# Editing a minibinder against a Burkholderiales ferredoxin-type protein

The target was a 2Fe-2S ferredoxin-type domain-containing protein from Burkholderiales.

Target sequence: MHDEPPVPTITLAPLGARFPAGAGTVLQAAEAAGLDLPSSCRNGTCRTCLCRLQSGTVRYLVEWPGLSIEEKRDNYLLPCVAVATSDLVVSAPLAKRRV

Starting binder sequence: SPPKLSDEEMYNKARLYLPPDYIKNTFGAYAERQLAKQGKSAKGMSKATRDRLFREFVRENAPSLYEKLMNQ

Backbone model:
């Protein structure tokens, strides 16, 4: 049997949007699903995309994501450079559905 | 015991190994949080305070770099 592992599902709270993680970053997956999240640099440095992870795990595409170890322990997240490694629930109160 | 590198020396050496925007933004946010615990703002933060906080930040967030510099 050649089943691929299921693609993780991302849920944005409180909006309630759910979408597949896809092959890219959390930000890219949200944009592909028609959602706007705060963003600017998209390289993990400016922290404009900063939000909190309510559940799940991520890995980062860059060596120095703009999070301190304290912030990682407090479940802060940079969607622009984070890749889901499990189902995620992300607290993103500024998320909007694109018109 | 006294550290081998002064706070100023640590600042000058360690920042050569870290991305400038990481320092500006992530250390910047760290400094704001640490000073807020003392009822202080980071606006107009002294050089001495910046260098002390940066050493603490590097020790916690880049421990391999910290140990490398302390062993020179």
């Amino acid at each position: 049997m050649h089943d691929e592992p299921p693609v993780p599902t991302i849920t944005l709270a409180p909006l309630g949007a759910r979408f597949p993680a896809g092959a890219g970053t959390v930000l890219q997956a949200a944009e592909a699903a028609g959602l706007d999240l705060p963003s600017s640099c998209r390289n993990g440095t400016c922290r404009t995309c900063l939000c909190r992870l309510q559940s799940g795990t991520v890995r980062y595409l860059v060596e120095w994501p703009g999070l301190s170890i304290e912030e990682k322990r407090d479940n802060y997240l940079l969607p622009c450079v984070a890749v889901a490694t499990s189902d995620l629930v992300v607290s993103a109160p500024l998320a909007k559905r694109r018109v | 015991s006294p550290p081998k590198l002064s706070d100023e020396e640590m600042y000058n050496k360690a920042r050569l190994y870290l991305p400038p925007d990481y320092i500006k933004n992530t250390f910047g946010a760290y400094a704001e949080r640490q000073l807020a615990k003392q009822g202080k703002s980071a606006k107009g933060m002294s050089k001495a305070t910046r260098d002390r906080l940066f050493r603490e930040f590097v020790r916690e967030n880049a421990p391999s770099l910290y140990e490398k510099l302390m062993n020179q």

All structures and binding effects described here are model predictions, and experiments might show something different.

## Trial 1: N25F

The edit N25F, in the binder's second helix, was predicted to be neutral. Asn25 had made a hydrogen bond to the backbone of target Thr45, whereas the phenylalanine ring lay against Thr45 and Cys46. Elsewhere, binder Lys37 picked up a salt bridge with target Glu70. The new contacts may have roughly paid for the lost hydrogen bond. The starting design remained the parent sequence.

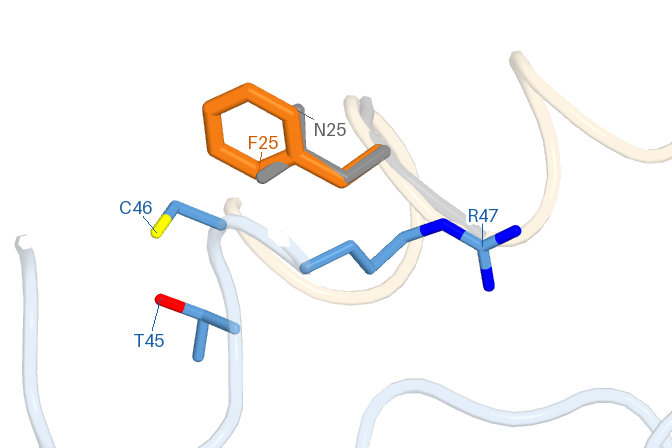
N25F beside target Thr45, Cys46 and Arg47, with the old side chain in gray, the new one in orange and target residues in blue. Here and below, any dashes link polar atoms that lie close in one sampled model; the description keeps to bonds found in a majority of the models.

## Trial 2: N61H

N61H, in the third helix, had a negative predicted effect and was not kept. Binder Asn61 had rested against target Ser68 and hydrogen-bonded to the backbone of Ile69. With histidine there, the binder could not be placed with confidence. An imidazole can also form hydrogen bonds, but the larger ring may not have fitted where the compact amide did.

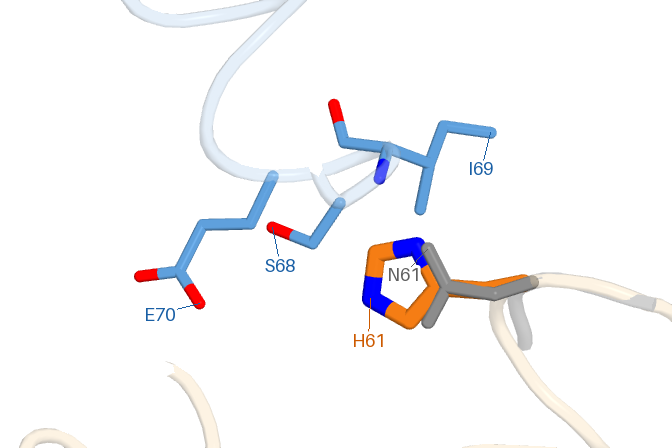
N61H laid onto the parent's pose, near target Ser68, Ile69 and Glu70.

## Trial 3: D21G and N25F

Together, D21G and N25F in the second helix were predicted to be strongly beneficial. Binder Asp21 had sat against target Thr45, which Gly21 only grazed. Phe25 gave up the hydrogen bond to the Thr45 backbone and spread across target Thr45, Cys46 and Arg47.

Since N25F alone had been neutral, the difference lay with D21G, at least in the presence of Phe25. Removing the aspartate may have spared the cost of partly burying a charge, or let the ring settle better on the target loop. The variant with both edits became the parent sequence.

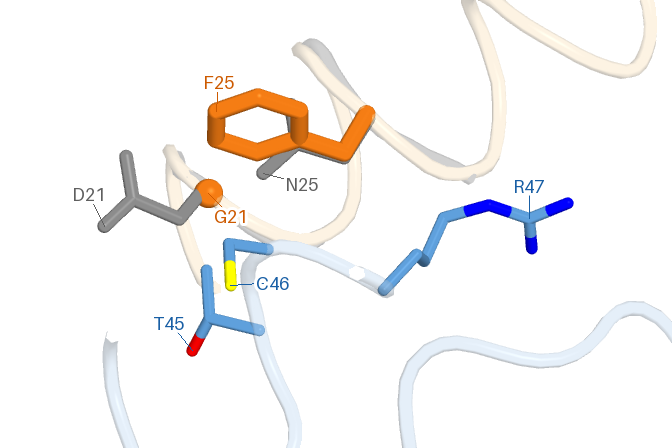
D21G and N25F alongside target Thr45, Cys46 and Arg47.

## Trial 4: Y22R and A29M

For Y22R with A29M, both in the second helix, the predicted effect was strongly negative. Binder Tyr22 had covered target Trp64, Pro65 and Gly66, while Ala29 had only brushed target Arg47. The variant had no reliable binding pose. A flexible, charged arginine was probably a poor substitute for an aromatic ring against tryptophan and proline, and methionine may have crowded its site, but the two effects could not be separated. Neither edit was kept.

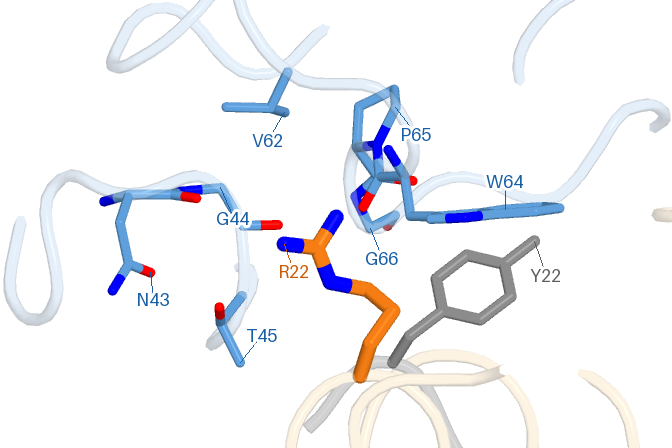
Y22R superimposed on the parent's pose, with target residues including Thr45, Trp64, Pro65 and Gly66.

## Trial 5: A62E

A62E, in the loop after the third helix, was predicted to be strongly deleterious. The methyl group of binder Ala62 had nestled against target Trp64, and with glutamate the model no longer settled on a complex. A longer side chain ending in a carboxylate would likely be hard to fit and costly to strip of water beside the indole ring. The parent sequence kept its alanine.

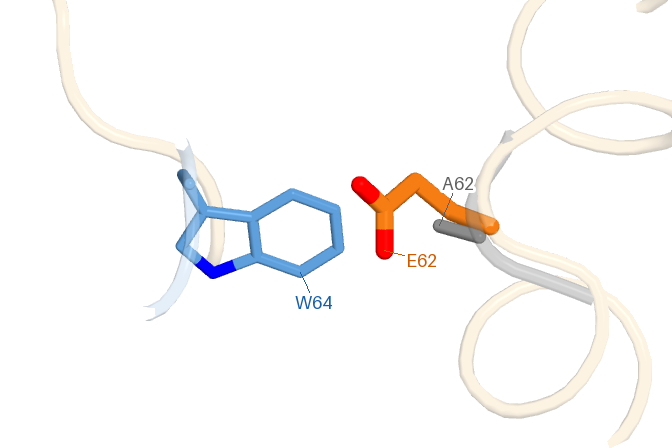
A62E laid onto the parent's pose, next to target Trp64.

## Trial 6: Y22Q

The predicted effect of Y22Q was strongly negative, and the edit was dropped. Tyrosine had lain along target Trp64, Pro65 and Gly66, but the glutamine variant could not be docked convincingly. Here a change at binder position 22 was damaging on its own, with no charge introduced, which suggested that the broad aromatic face was what mattered.

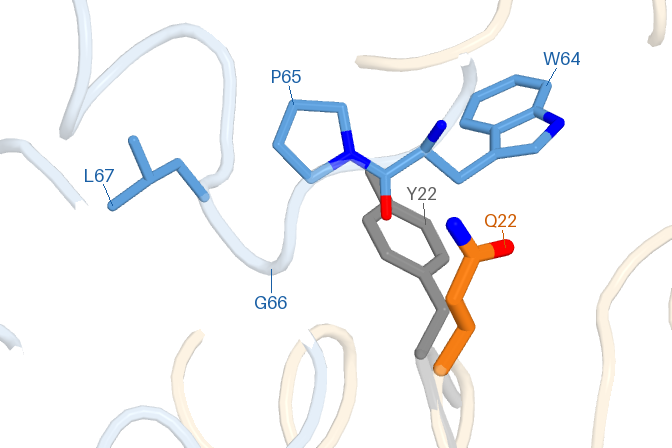
Y22Q overlaid on the parent's pose, by target Trp64, Pro65, Gly66 and Leu67.

## Trial 7: Y22N and F25I

The pair Y22N and F25I was predicted to be highly deleterious. It removed two binder rings at once, Tyr22 from target Trp64 through Gly66 and Phe25 from target Thr45 through Arg47, and left the binder's placement uncertain. Given Y22Q, losing the tyrosine could have been enough, so the trial said little about isoleucine at position 25. The parent sequence was unchanged.

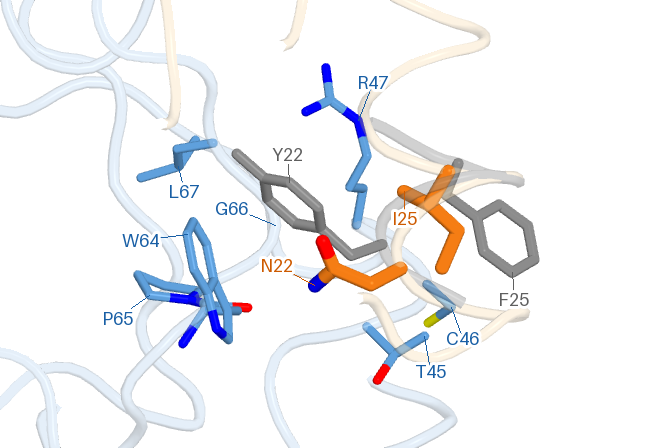
Y22N and F25I laid onto the parent's pose, with target Thr45 through Arg47 and Trp64 through Leu67.

## Trial 8: S1G

S1G, at the binder's N-terminus, was predicted to be beneficial. Neither serine nor glycine made any lasting contact with the target, so the interface offered no explanation for the gain. The edit joined D21G and N25F in the parent sequence.

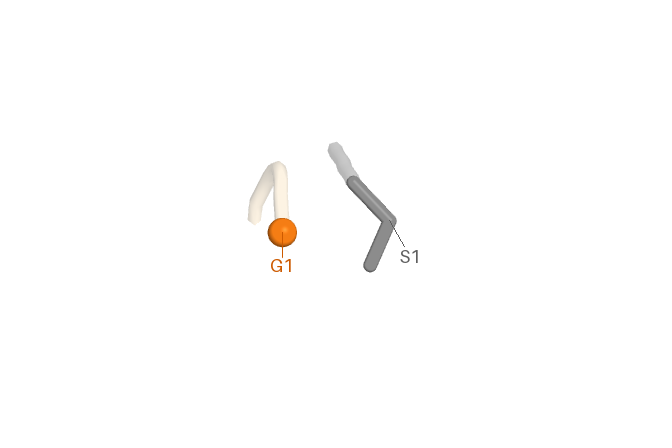
S1G, with no target residue near enough to be drawn.

## Trial 9: T26F

T26F, in the second helix, had a large negative predicted effect. Binder Thr26 had hydrogen-bonded to the backbone of target Gly66 while fitting against Gly66, Leu67 and Ser68. No trustworthy pose emerged with phenylalanine, which has no hydroxyl to offer and was probably too bulky for a site so close to the target's main chain. Threonine stayed.

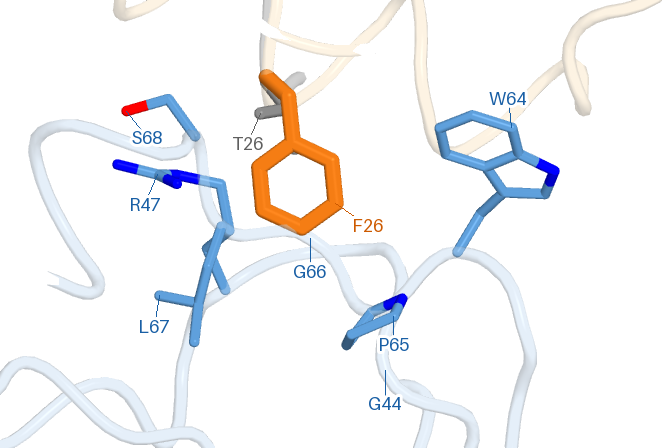
T26F superimposed on the parent's pose, among target residues including Gly66, Leu67 and Ser68.

## Trial 10: A29T

A29T, also in the second helix, was predicted to be strongly deleterious and was not carried forward. Thr29 pressed against target Arg47, which alanine had scarcely reached. Meanwhile binder Arg33, one helical turn away, lost its hydrogen bond to target Ser68 and its salt bridge with Glu70. The branched side chain may have shifted the helix against the target, buying one contact at the price of two more valuable polar interactions.

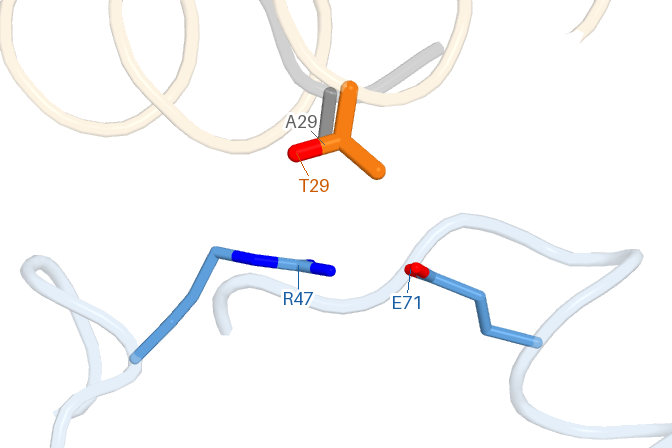
A29T with target Arg47 and Glu71.

## Trial 11: T26D

With T26D, the predicted effect was strongly negative. In place of the threonine's close fit along target Gly66, Leu67 and Ser68, there was no well-defined complex. Aspartate is near threonine in size, so bulk alone seemed unlikely to explain both results at this position. Like phenylalanine, it cannot supply threonine's hydroxyl and methyl groups, and it would also bring a charge up against the target backbone. The edit was discarded.

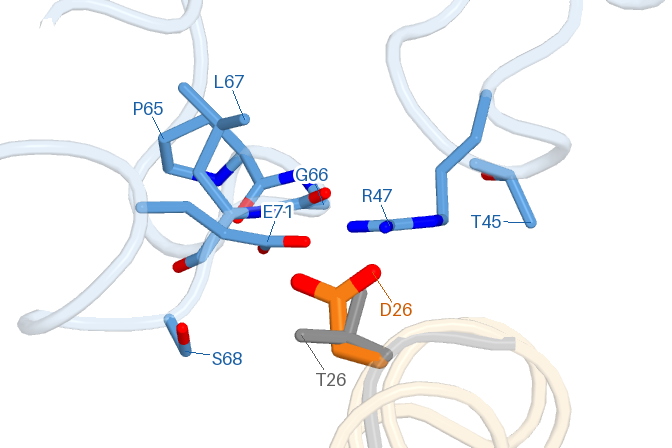
T26D laid onto the parent's pose, with target residues including Arg47, Gly66, Leu67 and Ser68.

## Trial 12: P19M

P19M, in the loop leading into the second helix, was predicted to be highly deleterious. Binder Pro19 had leaned on target Trp64, and the methionine variant gave no dependable pose. Both residues are nonpolar, so the loss more likely concerned shape: proline's ring sits well against an indole and also restrains the backbone of its own loop. The parent sequence retained Pro19.

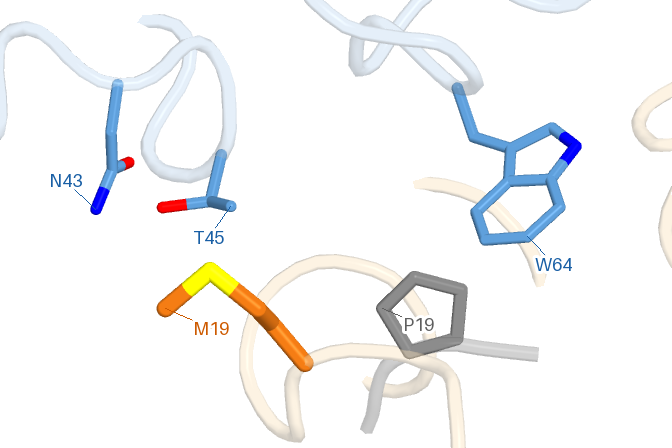
P19M near target Asn43, Thr45 and Trp64.

## Trial 13: N61Q

The edit N61Q had a strongly negative predicted effect and was set aside. Gln61 preserved both the contact with target Ser68 and the hydrogen bond to the Ile69 backbone, and it added packing against Ile69. These contacts did not account for the result. One possibility was that reaching the same backbone with an extra methylene strained the side chain or displaced the binder.

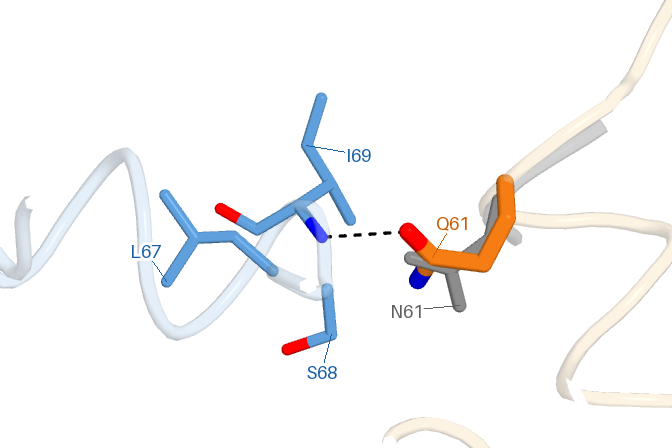
N61Q beside target Leu67, Ser68 and Ile69.

## Trial 14: F25N and E60L

F25N in the second helix, combined with E60L in the third, was predicted to be beneficial. Back as asparagine, binder residue 25 exchanged the ring's contacts with target Thr45, Cys46 and Arg47 for the hydrogen bond to the Thr45 backbone. Leu60, like the glutamate before it, made only glancing contact with target Ile69, but neighboring binder Asn61 now packed against that isoleucine.

A nonpolar residue may have suited the surroundings of Ile69 better than an acid, particularly with target Glu70 and Glu71 next along the chain, although this trial alone could not divide the credit. Both edits entered the parent sequence.

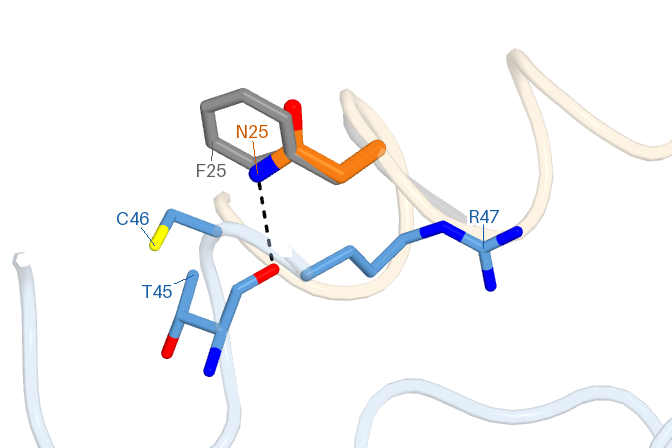
F25N with target Thr45, Cys46 and Arg47.

## Trial 15: N25F

Applied to this parent sequence, N25F had a positive predicted effect and was carried forward. The hydrogen bond to the target Thr45 backbone again gave way to ring contacts with Thr45 and Cys46. The same exchange had been neutral in the starting design, so its value appeared to depend on context, plausibly on having Gly21 one turn away.

This variant differed from that of trial 8 only by E60L and ranked above it. That pointed to the leucine as the source of the gain in trial 14.

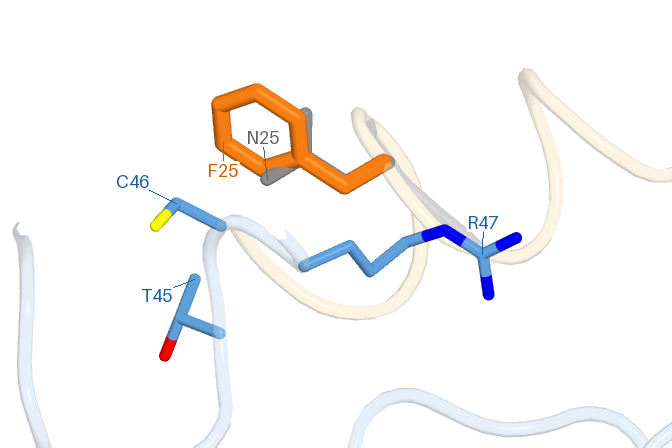
N25F next to target Thr45, Cys46 and Arg47.

## Trial 16: Y22D

Y22D was predicted to be strongly deleterious and was not kept. Without the tyrosine over target Trp64, Pro65 and Gly66, the binder again found no convincing position. Variants with basic, neutral polar and acidic residues here had all fared alike, consistent with loss of the ring being the common cause.

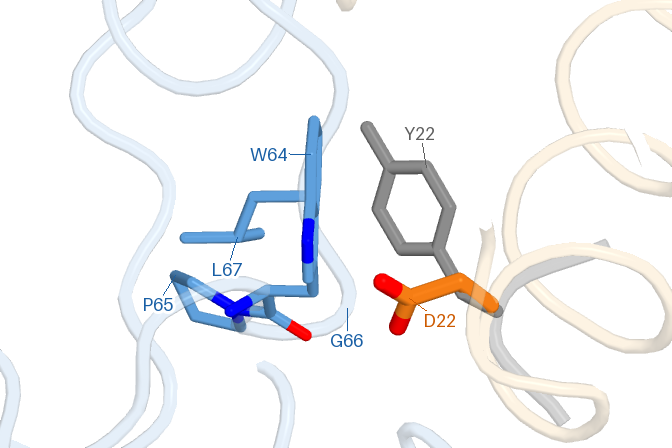
Y22D overlaid on the parent's pose, by target Trp64, Pro65, Gly66 and Leu67.

## The best design and what the predictions favored

The best design came from trial 15. It carried S1G, D21G, N25F and E60L, had a confidently modelled interface, and was predicted to be far better than the starting binder.

Final binder sequence: GPPKLSDEEMYNKARLYLPPGYIKFTFGAYAERQLAKQGKSAKGMSKATRDRLFREFVRLNAPSLYEKLMNQ

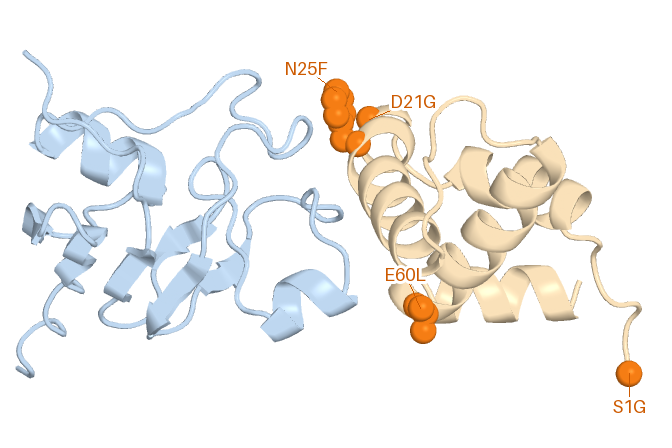
The whole final complex, with the target in pale blue, the binder in pale orange and the side chains that differ from the start as orange spheres.

The predictions favored a binder that surrounded target Trp64 with nonpolar surface, supplied by Leu18, Pro19, Tyr22 and Ala62. That meant a rigid proline at position 19, an aromatic ring at 22 and a small, uncharged residue at 62. Along the adjoining target backbone they favored short polar side chains, with Thr26 hydrogen-bonded to Gly66 and Asn61 to Ile69. Binder Arg33, never itself edited, linked to target Ser68, Glu70 and Glu71 despite the nearby positive charge of target Arg47.

Near target Thr45 and Cys46, the preferred combination was phenylalanine at binder position 25 with glycine at 21. Leu60 and Gly1 were also favored, though they made little or no direct contact. The changes to avoid, by these predictions, were polar or charged replacements for Tyr22, an acid at 26 or 62, methionine at 19, and added bulk at 26, 29 or 61, even as little as one methylene at 61.